# A helical minibinder against the loops of a murein endopeptidase

A tryptophan in a surface loop marks the binding site on the target, the penicillin-insensitive murein endopeptidase of Pseudoduganella. All structures and outcomes here are computed, not measured, with each effect drawn from a comparison of predicted interfaces.

Target sequence: MEPLSQLQPHDSRSYFMLPQAPEEAGYYVHGTPPNGGGQYAHPAMMTMILFVEREWANIDHRKFGVGNISLANGPEYKKHESHKNGLQVDIRPIRKDGRREAVYWYQADDYDQVATGKLIALFHAYPGVHRILFNDKHASPFVTPFKDHDHHFHVELTV

Starting binder: MTKTEQTKANRKEAEAFFDHYERLYEEAEARGDAEGMLRVEEEQDRAAFELTDRLMRASRAVKQ

Predicted structure:
Amino acid sequence: MEPLSQLQPHDSRSYFMLPQAPEEAGYYVHGTPPNGGGQYAHPAMMTMILFVEREWANIDHRKFGVGNISLANGPEYKKHESHKNGLQVDIRPIRKDGRREAVYWYQADDYDQVATGKLIALFHAYPGVHRILFNDKHASPFVTPFKDHDHHFHVELTV
Amino acid sequence: MTKTEQTKANRKEAEAFFDHYERLYEEAEARGDAEGMLRVEEEQDRAAFELTDRLMRASRAVKQ
């Protein structure tokens, strides 16, 4: 017997929390707060992540890491002023070993530049993606470098 | 140079590079120079392409 009130967490904006590490998903979750506390997504963001993860799963067996989106009810992260509206998400680059951990683009033995570029292209091709921040210009022609984007890329949707 | 030492060198150089462009961007923003902010972004984009190529080559060279 399942409690009906616990089928899917949502906040005062009716945003849902990203499903936490489903077995067959092409993504895994990380971030602060833990347990999806920073992963409340505007409906358009939710659709994008779930679409891209299905496309990714068809081309690569490794899962990509989904980090912060927005806090419940939309308060500002203390150090992330842009992560309020649930239309930005941080995505970890792909590791050569497939471990579910961060990697920096300048860790050449661990970082999979080609796979990361393919993943970025999937996000970029999604309608409404406005900007992708990431410091490895050789991974993709679709990224804009910006300080502190060495171990994740930041995807921004407009609606 | 070891893999670990090369990674530390790359981190230091990458951090200094992007800190430099952040400072230039903030300086342009502080004076209300929207064209200057755009020029900083464009130069950073061009320079980051060269930086990334060079640091990746340095990393691969240790590995041989």
């Amino acid at each position: 017997m399942e409690p009906l009130s616990q089928l899917q967490p949502h906040d005062s904006r009716s945003y849902f929390m990203l499903p936490q590490a489903p077995e067959e998903a092409g993504y895994y979750v990380h971030g602060t707060p833990p347990n999806g506390g920073g992963q409340y997504a505007h409906p358009a963001m939710m659709t994008m992540i779930l679409f891209v993860e299905r496309e990714w799963a068809n081309i690569d067996h490794r899962k990509f890491g989904v980090g912060n989106i927005s806090l419940a009810n939309g308060p500002e992260y203390k150090k992330h002023e842009s992560h309020k509206n649930g239309l930005q998400v941080d995505i970890r680059p792909i590791r050569k070993d497939g471990r579910r951990e961060a990697v920096y683009w300048y860790q050449a033995d661990d970082y999979d530049q080609v796979a990361t570029g393919k993943l970025i292209a999937l996000f970029h091709a999604y309608p409404g993606v406005h900007r992708i921040l990431f410091n490895d210009k050789h991974a993709s022609p679709f990224v804009t470098p910006f300080k502190d984007h060495d171990h994740h890329f930041h995807v921004e949707l407009t609606v | 140079m070891t893999k670990t030492e090369q990674t530390k060198a790359n981190r230091k150089e990458a951090e200094a590079f992007f800190d430099h462009y952040e400072r230039l961007y903030e300086e342009a923003e502080a004076r209300g120079d929207a064209e200057g902010m755009l020029r900083v972004e464009e130069e950073q984009d061009r320079a980051a392409f060269e930086l990334t190529d060079r640091l990746m080559r340095a990393s691969r060279a240790v590995k041989q």

The binder has 64 residues, so every residue numbered above 100 belongs to the target. Its first helix runs past Tyr106 toward Lys147. Its second helix crosses Pro145, Lys137 and His138 before reaching the tryptophan, Trp105, and nearby Ala108.

## The surface from Trp105 to Pro145

The predicted binding call for Thr7→Asp + Thr52→Val is a gain over the starting design. In the first helix, Thr7 rests against Tyr106, whereas Asp7 hydrogen-bonds to Gln107. In the second, Val52 keeps threonine's contacts with Trp105, Asp136 and His138 but gives up a hydrogen bond to the Asn135 backbone. Binder Leu51 also reaches Trp105, and Met56 reaches Tyr106. This mutant alone cannot divide the credit, and both mutations are carried forward.

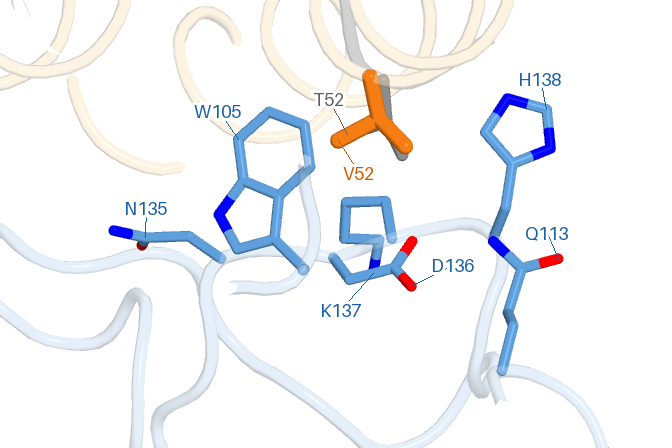
Thr52→Val is shown near Trp105, Asp136 and His138, with the old side chain in gray, the new one in orange and target residues in blue. Throughout, dashed lines are the polar contacts of just the one model drawn; the text follows the consensus of the predictions, so the two can differ.

The thing to know about Ala48→Ser is that it leaves the modelled interaction essentially unchanged. Alanine at this second-helix position touches Pro145, and serine touches Lys137 as well, while binder Asp53 gains a hydrogen bond to His138. Either small side chain appears to fit, and Ala48 stays.

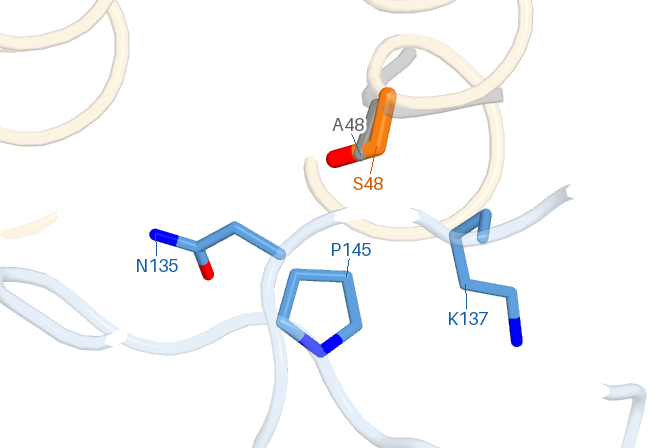
Ala48→Ser is shown with target Asn135, Lys137 and Pro145.

Asp53→Glu is predicted to be neutral for binding relative to the best design so far. Both acids lie against His138 from the second helix. The extra methylene preserves the charge and finds no new partner, which probably explains the tie. Asp53 is retained.

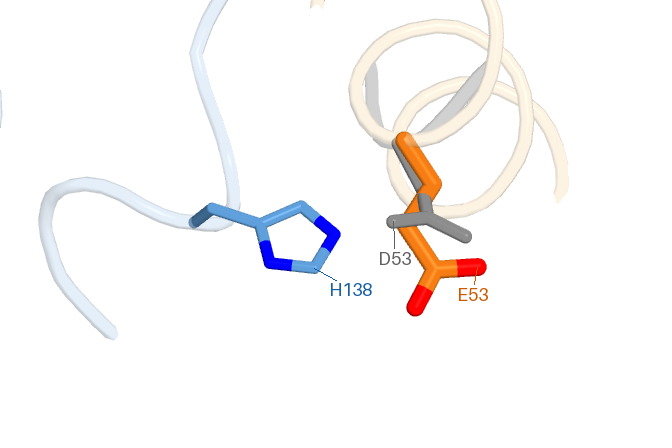
Asp53→Glu is shown beside target His138.

After Val52→Thr, the binder is expected to lose affinity. Threonine still meets Trp105 and Asp136 but not His138, and the Leu51–Trp105 and Met56–Tyr106 contacts disappear. Because Asp7 remains, this reversion isolates a benefit from valine. The two side chains have similar shapes, so a methyl group seems to suit these aromatic surroundings better than a hydroxyl. Val52 stays.

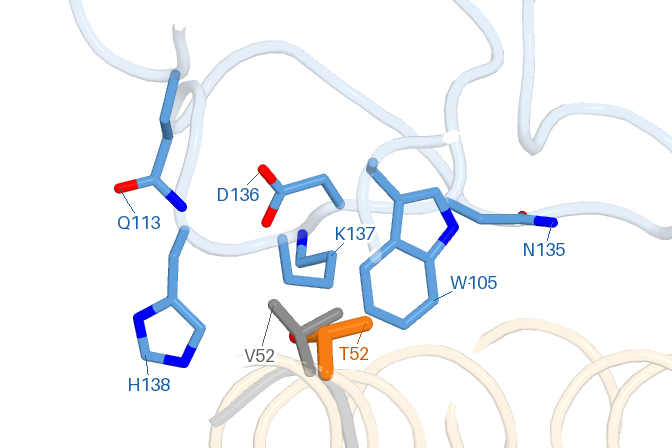
Val52→Thr is shown among target Trp105, Asn135, Asp136 and His138.

For Glu22→Lys + Ala48→Met, the computed binding call is a loss. Glu22 in the first helix forms a salt bridge with Lys147, whereas Lys22 has no lasting contact with the target. Met48 reaches beyond Pro145 to Trp105, Asn135 and Lys137, but binder Gln44 leaves Pro145 and Asp45 fits less closely against Lys137. Charge reversal, crowding or both could be responsible, and neither mutation is kept.

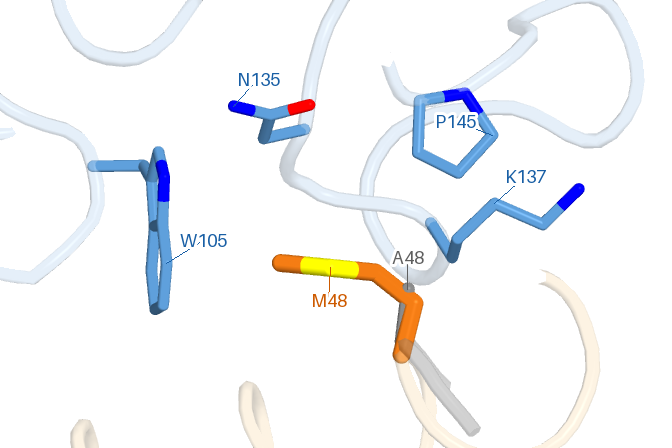
Ala48→Met is shown with target Trp105, Asn135, Lys137 and Pro145.

The main point about Lys3→Gln + Val52→Ile is that it greatly weakens the predicted interaction. Near the binder's N-terminus, a salt bridge from Lys3 to Asp110 gives way to a glancing contact with Asp109. Ile52 adds Lys137 to valine's partners, yet Gln44 and Ala48 lose packing against Pro145, and Met56 leaves Tyr106. The larger side chain may wedge the helix away, although the lost charge could matter as much. Both mutations are dropped.

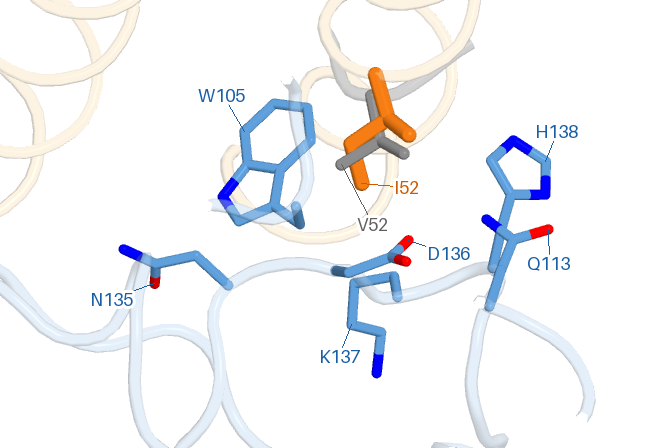
Val52→Ile is shown among target Trp105, Asp136, Lys137 and His138.

## The loop around Tyr106 and the Lys137 flank

Ser59→Asp is likely, by prediction, to be detrimental to binding. Late in the second helix, Ser59 hydrogen-bonds to the backbone of both Tyr106 and Ala108. Aspartate still lies along the loop but keeps only the Ala108 bond, and it brings a negative charge close to Asp109. The Lys3–Asp110 salt bridge also disappears. Repulsion and the loss of a hydroxyl donor are plausible causes, and Ser59 stays.

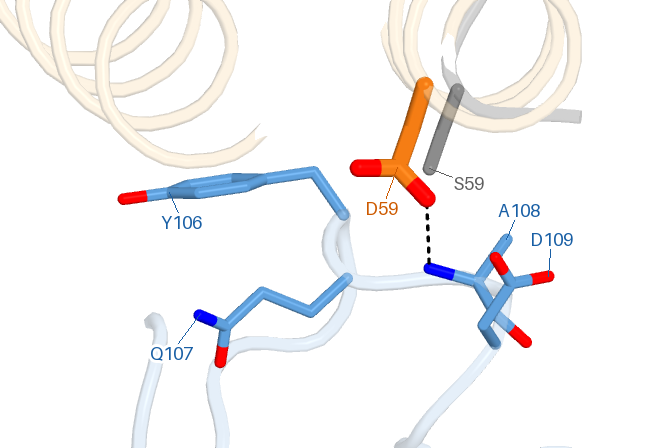
Ser59→Asp is shown with target Tyr106, Gln107, Ala108 and Asp109.

After Asp45→Pro + Ser59→Asp, the binder shows a large loss in computed affinity. Asp59 again sits near Asp109, while Pro45 only grazes Lys137 and Pro145 in place of aspartate's salt bridge to Lys137. The drop exceeds that from Ser59→Asp alone, which implicates the proline. It removes a charge pair and may also distort the second helix, since it lacks a backbone amide hydrogen. The mutant is discarded.

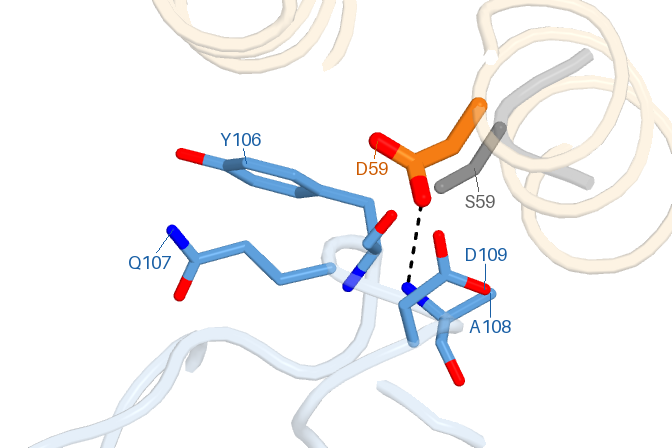
Ser59→Asp in the double mutant is shown along target Tyr106 to Asp109.

The predicted binding call for Arg11→Glu is no change. Arg11 in the first helix hydrogen-bonds to Tyr104 and leans on both Tyr104 and Tyr106, whereas glutamate merely brushes Tyr106. The arginine contacts may contribute little, or the new Ala48–Lys137 contact and Asp53–His138 hydrogen bond may compensate. Arg11 is retained.

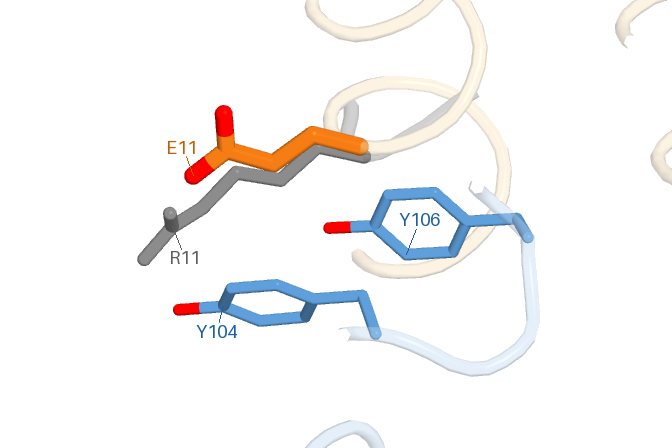
Arg11→Glu is shown with target Tyr104 and Tyr106.

The thing to know about Ala14→Val is that it strengthens the modelled interaction. Alanine in the first helix scarcely reaches Trp105, but valine sits against both Trp105 and Tyr106. Its two extra carbons probably fill nonpolar space beside the rings. Binder Phe18 also gains Phe146, while some contacts farther out lapse, including the Lys3–Asp110 salt bridge. Val14 joins Asp7 and Val52 in the best design so far.

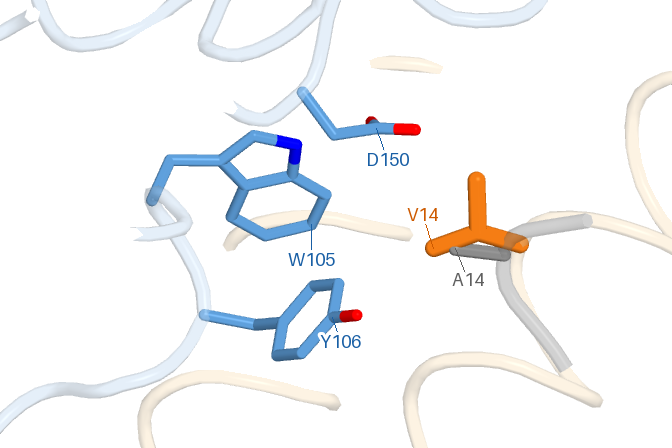
Ala14→Val is shown with target Trp105, Tyr106 and Asp150.

Ala48→Ser, now alongside Val14, is again predicted to be neutral for binding. Serine exchanges alanine's contact with Pro145 for one with Lys137, and the Lys3–Asp110 bridge returns. A tie in two backgrounds suggests that a hydroxyl is tolerated here but adds little. Ala48 stays.

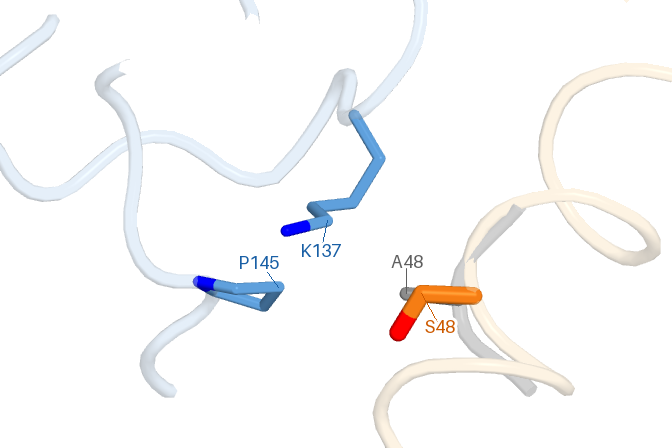
Ala48→Ser is shown beside target Lys137 and Pro145.

After Lys3→Ser + Leu55→Met, expected affinity falls far below that of the best design so far. Lys3 pairs with Asp109 in that design, and serine finds no stable partner. In the second helix, Met55 adds Tyr106 to leucine's contact with Trp105, but Val14 and Leu51 both leave the tryptophan. The lost salt bridge and the disturbed nonpolar cluster cannot be separated as causes. Neither mutation is kept.

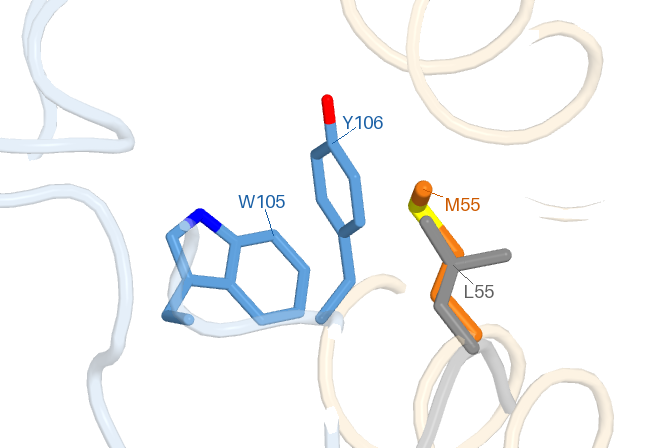
Leu55→Met is shown with target Trp105 and Tyr106.

## The loop from Pro145 to Lys147

The computed binding call for Phe18→His is a loss. From the first helix, Phe18 covers Asn135, Pro145, Phe146 and Lys147. Histidine keeps the last three and hydrogen-bonds to Asn135, and the Glu22–Lys147 bridge returns, but Leu51 leaves Trp105 and Met56 leaves Tyr111. The added polar contacts apparently do not make up for a smaller, less hydrophobic ring. Phe18 stays.

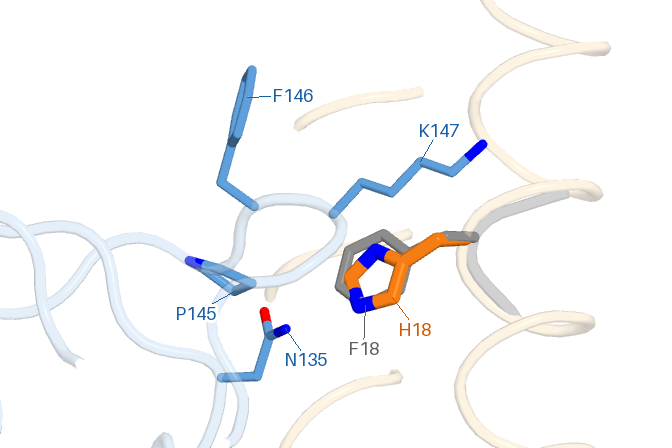
Phe18→His is shown with target Asn135, Pro145, Phe146 and Lys147.

The main point about Gln44→Leu is that it strengthens the predicted interaction. Gln44 in the second helix hydrogen-bonds to the Pro145 backbone in the starting design but has no persistent contact in the best design so far. Leucine settles against Pro145, and Glu22 regains its salt bridge to Lys147. A nonpolar side chain plausibly matches the proline ring better than an amide does. Leu44 is carried forward.

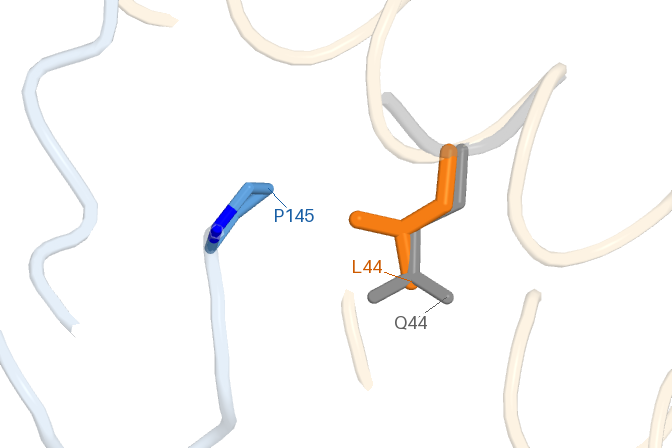
Gln44→Leu is shown beside target Pro145.

## The aromatic stretch from Tyr104 to Tyr106

Asn10→Trp + Leu51→Val is predicted to be highly detrimental to binding. Beforehand, Asn10 in the first helix touches Tyr106, and Leu51 in the second touches Trp105. The mutant cannot be placed reliably on the target, so no new contacts explain the result. Tryptophan may be too bulky or valine too short, but both ideas are conjecture. The pair is dropped.

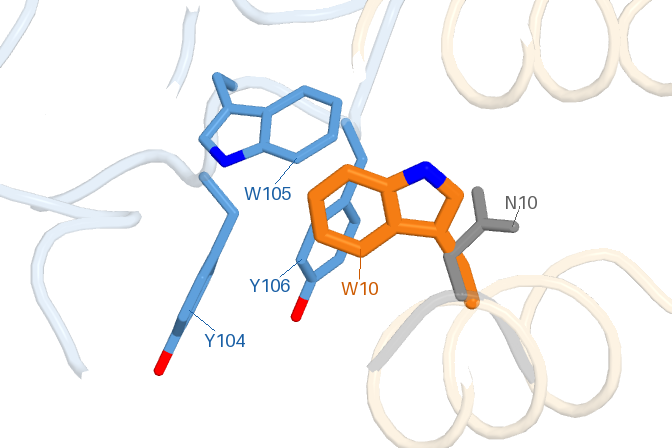
Asn10→Trp is laid onto the earlier design's pose, near target Tyr104, Trp105 and Tyr106.

After Arg11→Lys, the binder shows about the same computed affinity as the best design so far. Both side chains are positive and only skim Tyr106. Together with the neutral glutamate mutant, this suggests that charge at position 11 matters little. Arg11 stays.

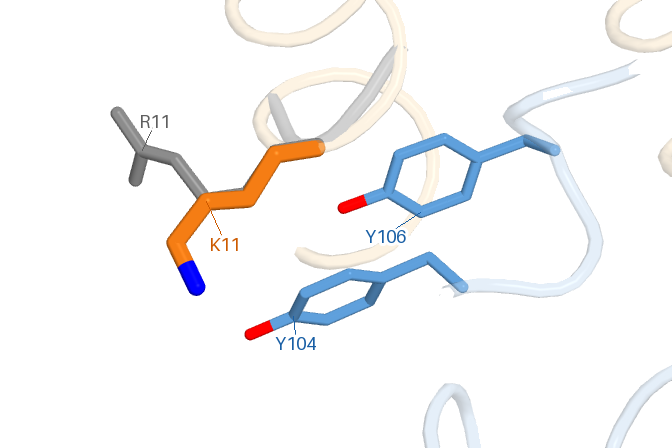
Arg11→Lys is shown with target Tyr104 and Tyr106.

## The interface as a whole

The best design overall carries Thr7→Asp + Ala14→Val + Gln44→Leu + Thr52→Val. It is predicted to bind far better than the starting design, and its interface is modelled with confidence.

Final binder: MTKTEQDKANRKEVEAFFDHYERLYEEAEARGDAEGMLRVEEELDRAAFELVDRLMRASRAVKQ

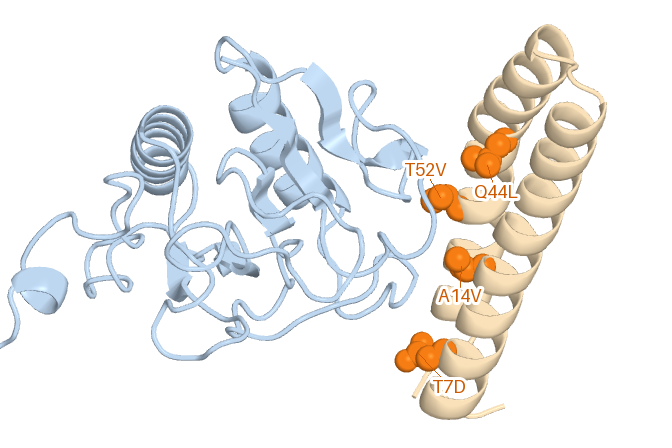
The final complex is shown with the target in pale blue, the binder in pale orange and the side chains that differ from the start as orange spheres.

The predictions favor a closely fitted nonpolar surface over the target's Trp105 and Tyr106, built from binder Val14, Leu51, Val52, Leu55 and Met56. Valine outperforms alanine at position 14 and threonine at 52. Around target Pro145, they favor phenylalanine over histidine at 18 and leucine over glutamine at 44, with either alanine or serine at 48.

Polar contacts border these patches. Binder Ser59 supplies a small, neutral hydrogen-bonding group to the loop backbone, and Asp7 bonds to Gln107. Lys3 faces Asp109 or Asp110, while Glu22 and Asp45 pair with Lys147 and Lys137, respectively. These charge pairs seem worth preserving, although none is tested by a single mutation. Position 11 accepts either charge, and position 53 either acid.

The predictions disfavor an aspartate at 59, next to target Asp109, and a proline at 45 within the helix. Bulkier residues at 10, 48 or 52, a shorter one at 51 and methionine at 55 also warrant caution, though each appears only in a losing double mutant.